# Mutations in a minibinder against a Gimesia DUF1877 family protein

The target, a DUF1877 family protein from Gimesia: MGVTSGFRRLSTEDLSRLTEDAAAFESECRNYDTPDYLDMDKAGIELIFILDPVSMEFDTTEIEDTFPGLMDVLAGGAPVHEKIDLGYGPARVIPAESLRESLEEMASLTQEQFTELALSNEILSEMLMCELEESMIQEYHWPYLQSLSEFLRESLDQGMTVIRY

The starting 63-residue minibinder: GLEELARAVEAYNGSKAKLAKAVLRRLKRVQKFIDEGDGGEQRDPFKHMFNVLARRLKKVQGQ

Predicted complex (target, then binder):
Amino acid sequence: MGVTSGFRRLSTEDLSRLTEDAAAFESECRNYDTPDYLDMDKAGIELIFILDPVSMEFDTTEIEDTFPGLMDVLAGGAPVHEKIDLGYGPARVIPAESLRESLEEMASLTQEQFTELALSNEILSEMLMCELEESMIQEYHWPYLQSLSEFLRESLDQGMTVIRY
Amino acid sequence: GLEELARAVEAYNGSKAKLAKAVLRRLKRVQKFIDEGDGGEQRDPFKHMFNVLARRLKKVQGQ
């Protein structure tokens, strides 16, 4: 059980045109059979909670956003066509700066660090209603994070805008 | 609801005040997902996440 999401890349020109045409925007967004759409399956939502853990240690006096760029990519952005619900609300445009920040954050994150982050969150399995084992983190969540990194890198290299829905 | 939990965090001056605020921030994020959906059964996973975090927040504050 879970919630799915994904990312779409569009040229700036296409986004401008589709912003003016709600029906065309919805039709384009619902066309999932394209290399310009990255299906994140359940990982898109689950990564939000893996990457934003809550410490249980008494000595933790400050809990800062360790991945502010990634959080903006996975959970932020400004709505496009607020009345078109593509699953869990409207599509959201992610600022290019957040894309760049997220890529720097992902480049500094090793698979071992990611795995430790996920396993240290004692409520994560209960929250997601599944047993999060090391193998699932390494064989499911980590590869999806790598796919996201590749997709965002390609999008920036091509000067494209990214939306999430 | 979220407003009641937020008032409790604001009033809480115990040793885990910063942790309580961090859990509240996560509750606000989950509430946003609940609010932005179209309603119905599609929001049940987020409501479950909310309940888990709310229980955690109460436990952090010694409740």
């Amino acid at each position: 059980m879970g919630v799915t999401s994904g990312f779409r890349r569009l040229s700036t020109e296409d986004l401008s045109r589709l912003t003016e045409d709600a029906a065309a925007f919805e039709s384009e967004c619902r066309n999932y059979d394209t290399p310009d759409y990255l299906d994140m399956d359940k990982a898109g939502i689950e990564l939000i909670f893996i990457l934003d853990p809550v410490s249980m240690e008494f000595d933790t006096t400050e809990i800062e956003d360790t991945f502010p760029g990634l959080m903006d990519v996975l959970a932020g952005g400004a709505p496009v066509h607020e009345k078109i619900d593509l699953g869990y609300g409207p599509a959201r445009v992610i600022p290019a700066e957040s894309l760049r920040e997220s890529l720097e954050e992902m480049a500094s994150l090793t698979q071992e660090q990611f795995t430790e982050l996920a396993l240290s969150n004692e409520i994560l399995s209960e929250m997601l209603m599944c047993e999060l084992e090391e193998s699932m983190i390494q064989e499911y969540h980590w590869p999806y994070l790598q796919s996201l990194s590749e997709f965002l890198r390609e999008s920036l290299d091509q000067g494209m805008t990214v939306i999430r829905y | 609801g979220l407003e009641e939990l937020a008032r409790a965090v604001e009033a809480y001056n115990g040793s885990k005040a910063k942790l309580a605020k961090a859990v509240l921030r996560r509750l606000k994020r989950v509430q946003k997902f609940i609010d932005e959906g179209d309603g119905g059964e599609q929001r049940d996973p987020f409501k479950h996440m909310f309940n888990v975090l709310a229980r955690r927040l109460k436990k952090v504050q010694g409740q």

The binder laid its second and third helices across a hydrophobic stretch of the target that included Val3, Ile48, Phe49, Val54 and Met127, bordered by the acidic Asp52, Asp85, Glu122 and Glu126. Binding was never measured; all structures and outcomes here were predicted by computation. Each mutant was made from and compared with the template, the best design up to that point, initially the starting binder.

(1) Phe33Tyr/Gln42Leu changed a second-helix residue that rested on target Ile48 and a third-helix residue that lay against target Tyr88. The calculation disfavored the pair. The binder could no longer be placed reliably, so there were no new contacts to explain the loss or to separate the two mutations.

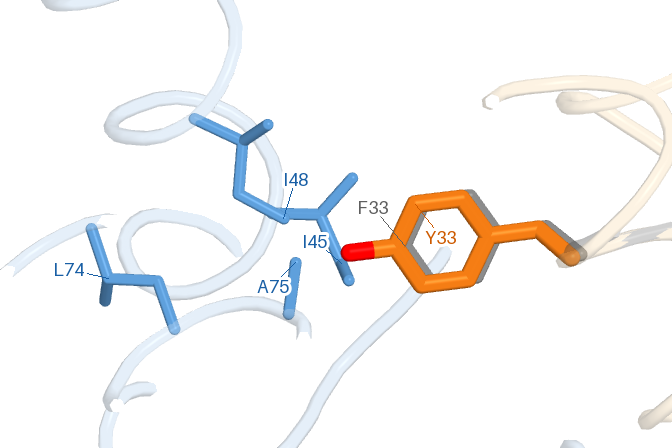
Phe33Tyr near target Ile45, Ile48, Leu74 and Ala75, with the old side chain gray, the new one orange and target residues blue. These views use one predicted model apiece and draw its polar contacts as dashes; the discussion ignores those that don't recur across predictions.

(2) Lys16Gln removed the charge from a loop residue that grazed target Phe58. Predicted binding was about the same, and the template was kept. The glutamine only brushed target Met56, suggesting that neither side chain contributed much.

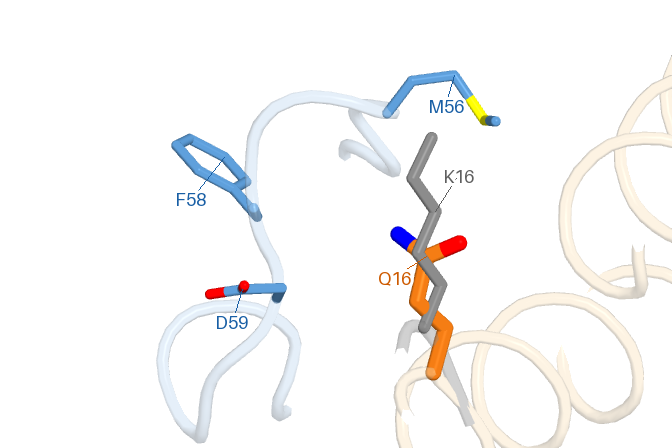
Lys16Gln beside target Met56, Phe58 and Asp59.

(3) Lys18Arg exchanged basic residues in the second helix, where the lysine lightly touched target Thr61 and Glu62. The calculation had no real preference, so lysine stayed. Arginine kept the charge and added only a glancing contact with target Ile63, probably too little to matter.

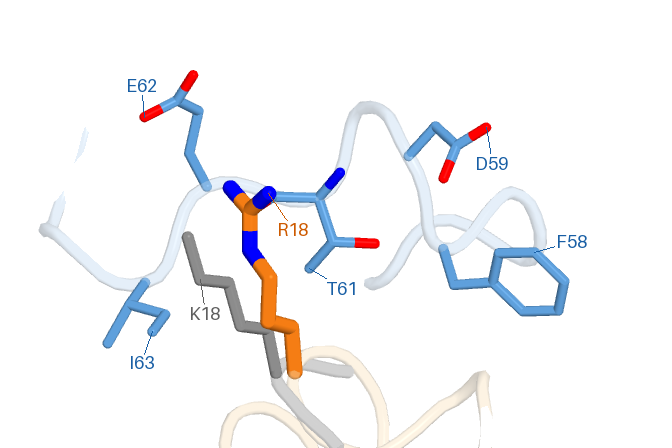
Lys18Arg with target Thr61, Glu62 and Ile63.

(4) Ala22Leu enlarged a second-helix side chain that just reached target Ile63. The mutant was expected to bind much like the template and was set aside. Leucine settled against target Val54 and Ile63, and binder Arg26 gained contact with target Phe49, but binder Gln42 left target Tyr88. These changes may have offset one another.

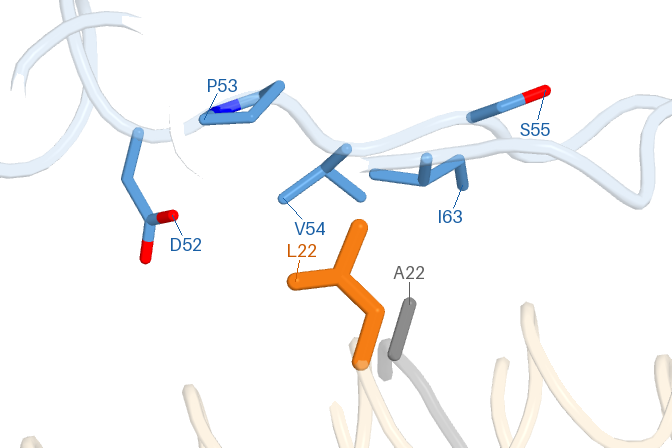
Ala22Leu near target Asp52, Val54 and Ile63.

(5) Arg56Tyr replaced a third-helix arginine that lay along target Glu122 and Ile123 and formed a salt bridge with the glutamate. This mutant was expected to be a much stronger binder and became the template. Tyrosine retained both neighbors, extended onto target Val54 and Met56, and hydrogen-bonded to Glu122 and the Met56 backbone. Its ring plausibly covered this hydrophobic patch better than a flexible, charged chain, while its hydroxyl satisfied the polar edge. Elsewhere, binder Arg25 paired with target Asp52, and binder Val52 met target Ile123.

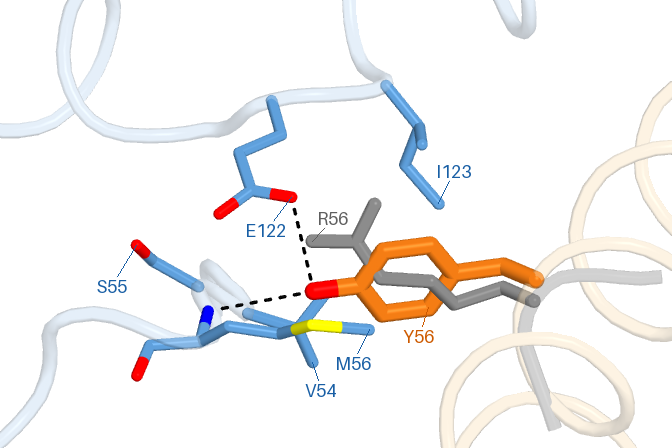
Arg56Tyr among target Val54, Met56, Glu122 and Ile123.

(6) Pro45Tyr/Tyr56Leu altered a third-helix proline sitting on target Val3, together with the tyrosine just introduced. A weaker binder was predicted, and neither mutation was carried forward. Binder Tyr45 spread over target Met1, Gly2, Val3 and Met129. Binder Leu56, however, held only target Met56 and Ile123, without the hydrogen bonds, and binder Lys59 and Val60 lost their contact with Met56. The losses around position 56 seemed the likelier cause, although that mutation was not tested alone.

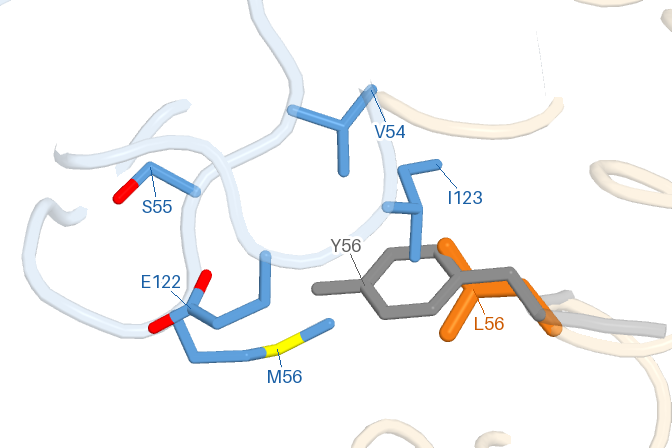
Tyr56Leu with target Val54, Met56, Glu122 and Ile123.

(7) Asp38Tyr replaced a loop carboxylate that sat close to the like charge of target Asp85. The computed outcome hardly moved, and the template stood. Tyrosine leaned on target Arg92 and hydrogen-bonded to it and to target Arg164, while binder Phe33 lost touch with target Ile45. The contacts did not make clear why relieving the repulsion brought no gain.

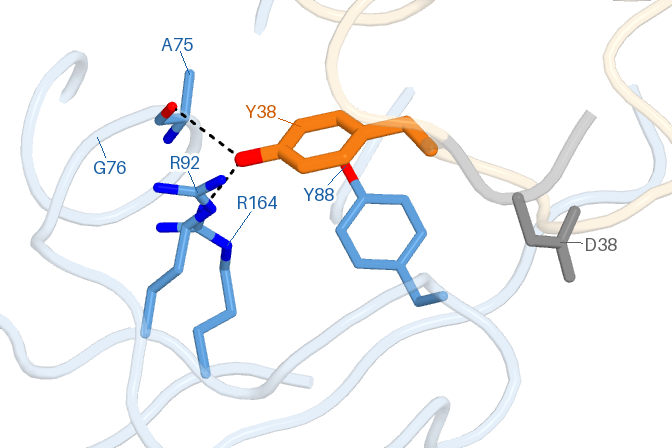
Asp38Tyr near target Tyr88, Arg92 and Arg164, with the template superimposed on the mutant's pose.

(8) Arg25Leu put a hydrophobic residue in place of the second-helix arginine paired with target Asp52. It was neither favored nor disfavored, and arginine was retained. Leucine found target Ile63, apparently trading a salt bridge for nonpolar contact of similar worth.

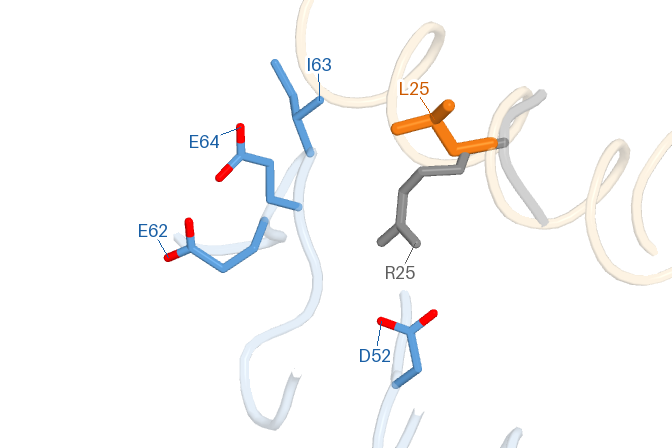
Arg25Leu beside target Asp52, Glu62, Ile63 and Glu64.

(9) Gly37Asn/Phe46Leu changed a loop glycine that skimmed target Tyr88 and Gly89, and a third-helix phenylalanine seated against target Val3, Ile45 and Tyr88. Expected binding remained level, and the pair was not kept. Leucine reached only Val3, but the asparagine took up contact with Tyr88 and binder Met49 with Ile45. Neighbors may thus have compensated for the missing ring.

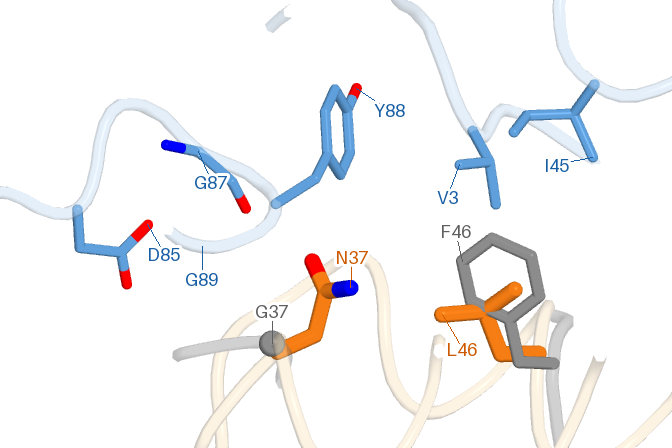
Gly37Asn and Phe46Leu with target Val3, Ile45, Tyr88 and Gly89.

(10) In Phe33Ala/Gln42Ile, the phenylalanine had been resting on target Ile45 and Ile48, whereas the glutamine had no consistent partner in this template. The calculation strongly disfavored the mutant and gave it no dependable binding position. Loss of the ring from a hydrophobic surface was a reasonable explanation, but as in mutant 1, positions 33 and 42 changed together, so a nonpolar residue at 42 could also have done harm.

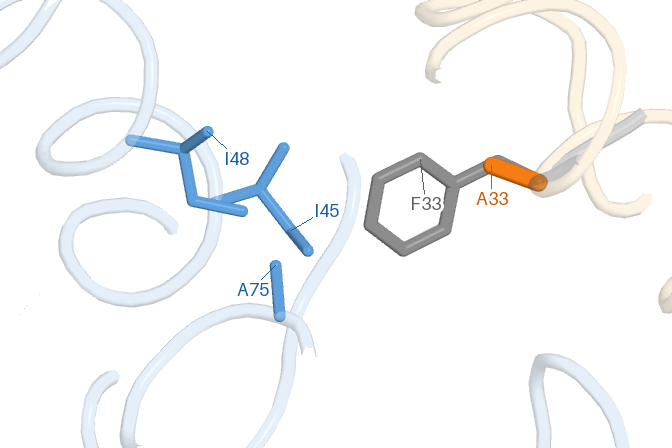
Phe33Ala near target Ile45, Ile48 and Ala75, with the mutant superimposed on the template's pose.

(11) Lys16Tyr/Lys18His replaced two lysines, the first at the fringe of target Met56 and the second against target Thr61. No appreciable change in binding was predicted, and both lysines stayed. Tyrosine made fuller contact with Met56, while histidine only grazed target Thr61 and Ile63, perhaps a small gain balanced by a small loss.

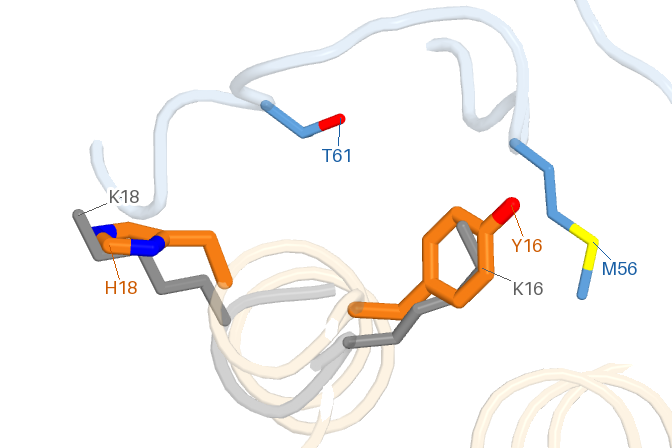
Lys16Tyr and Lys18His beside target Met56 and Thr61.

(12) Arg26Gln/Asp38Ser neutralized two charges. The second-helix arginine had touched target Val54, formed a salt bridge with target Asp52 and hydrogen-bonded to the backbone of Asp52 and Pro53; the aspartate still faced target Asp85. Strongly favored by the calculation, this mutant became the template. Glutamine kept a hydrogen bond to the Asp52 backbone and lay against target Phe49, while binder Leu19 and Val23 closed onto Val54. Serine hydrogen-bonded to the backbone of target Gly87, and its own backbone bonded to Asp85. Snugger helix packing and relief of repulsion may both have helped, but their shares could not be separated.

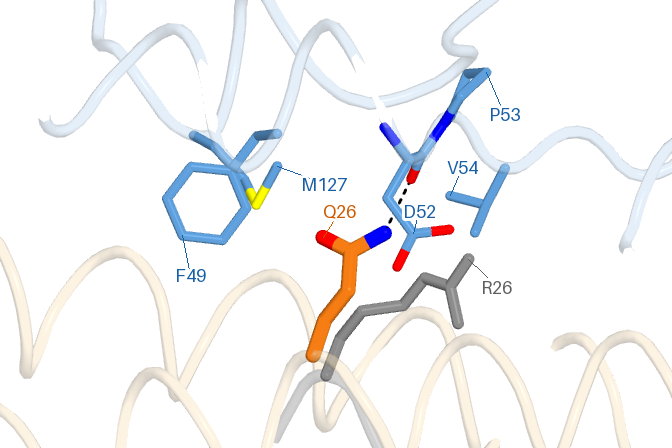
Arg26Gln among target Phe49, Asp52, Pro53 and Val54.

(13) Gly37Ser/Pro45Tyr altered the glycine loosely adjoining target Asp85, Tyr88 and Gly89, and the proline lying on target Met1 and Val3. The result was expected to be a stronger binder and was adopted as the template. Serine made only faint contacts, but tyrosine covered target Met1, Gly2, Val3, Leu128 and Met129 and hydrogen-bonded to the Leu128 backbone. Binder Phe33 also gained target Tyr88. The broader footprint at 45 was the likelier source of the gain, which would fit mutant 6 if losing binder Tyr56 had outweighed it there.

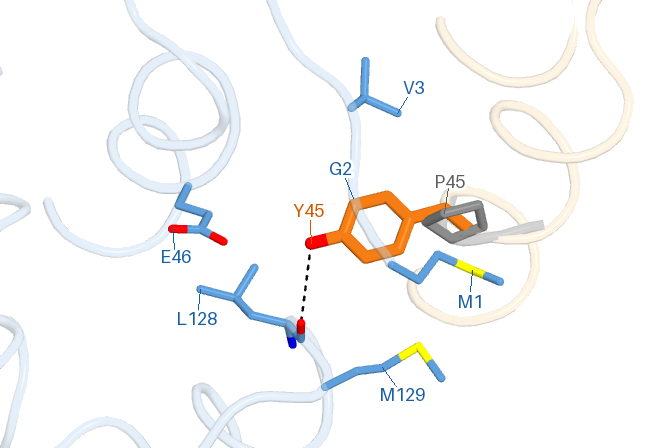
Pro45Tyr with target Met1, Gly2, Val3, Leu128 and Met129.

(14) Arg55Glu/Lys59Arg changed two third-helix residues, an arginine paired with target Glu126 and a lysine lying on target Met56. The calculation rated it about equal to the template, which was kept. Glutamate found no lasting partner, while the new arginine paired with target Glu122, so one salt bridge may have substituted for another.

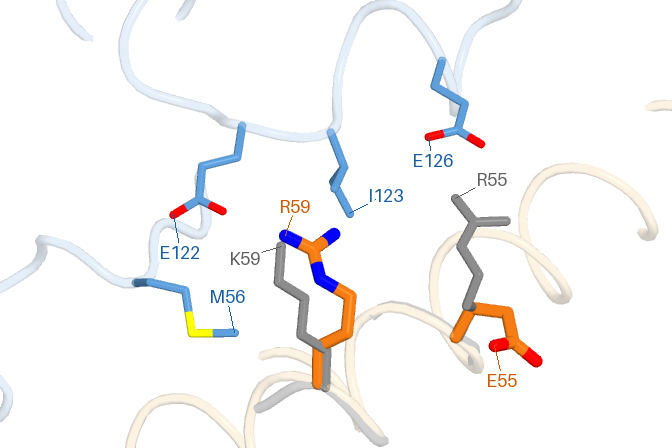
Arg55Glu and Lys59Arg near target Met56, Glu122 and Glu126.

(15) Arg25Lys conserved the charge of the arginine that bridged to target Asp52. Predicted binding was essentially unchanged, and the mutation was left out. Lysine paired with target Asp65 instead. Together with mutant 8, this suggested that position 25 needed no particular partner.

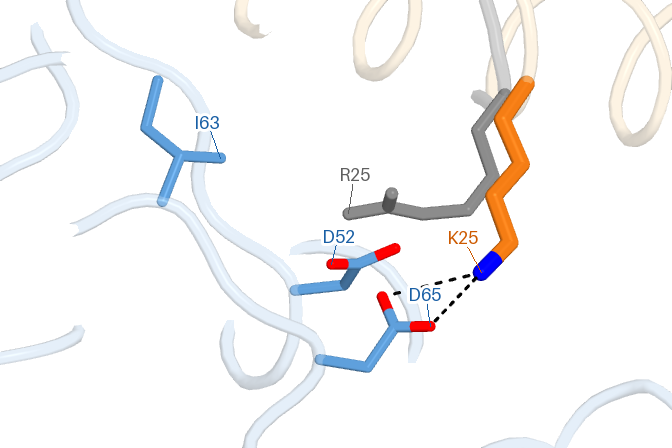
Arg25Lys beside target Asp52, Ile63 and Asp65.

(16) His48Lys replaced a third-helix histidine that contacted target Met127 and Met129 and hydrogen-bonded to the backbone of target Glu126. The mutant was expected to bind about as well, and histidine remained. Of these partners lysine kept only Met129, implying that the hydrogen bond was dispensable.

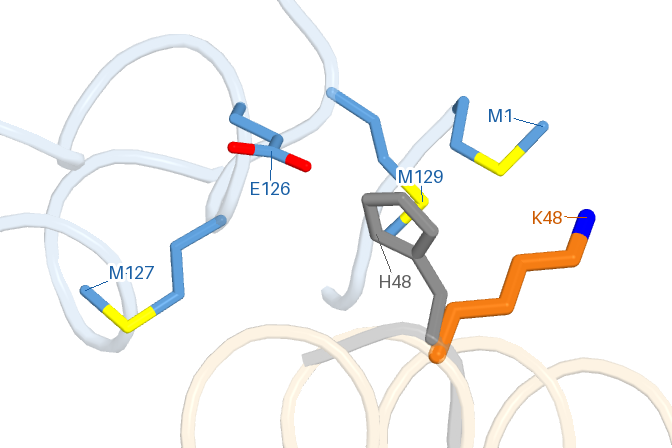
His48Lys with target Glu126, Met127 and Met129.

The best design overall was mutant 13, which carried Arg26Gln/Gly37Ser/Asp38Ser/Pro45Tyr/Arg56Tyr and was expected to be a much stronger binder than the starting design.

Its sequence: GLEELARAVEAYNGSKAKLAKAVLRQLKRVQKFIDESSGGEQRDYFKHMFNVLARYLKKVQGQ

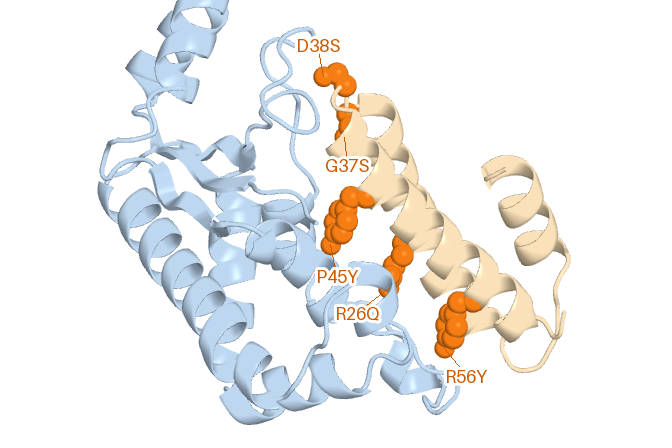
The final complex, with the target pale blue, the binder pale orange and side chains that differ from the start as orange spheres.

For this target, the predictions favored aromatic side chains that covered hydrophobic patches and hydrogen-bonded at their edges. The clearest case was binder Tyr56, between target Val54, Met56, Glu122 and Ile123. Binder Tyr45, on the target's N-terminus and Leu128, appeared to do likewise, though it was favored only alongside Ser37. The predictions also favored neutral polar residues at binder positions 26 and 38, introduced together as glutamine by target Phe49 and serine by target Asp85. Binder Leu19, Val30, Phe33, Met49, Val52 and Leu53 supplied much of the remaining nonpolar contact, and position 46 tolerated leucine when paired with Asn37.

The changes to avoid, by the same predictions, were replacing binder Phe33 and Gln42 together and, probably, giving up Tyr56 for leucine. The substitutions tried at binder positions 16, 18, 22, 25, 48, 55 and 59 made little computed difference, so despite the site's acidic border, well-fitted packing seemed to count for more than any single salt bridge.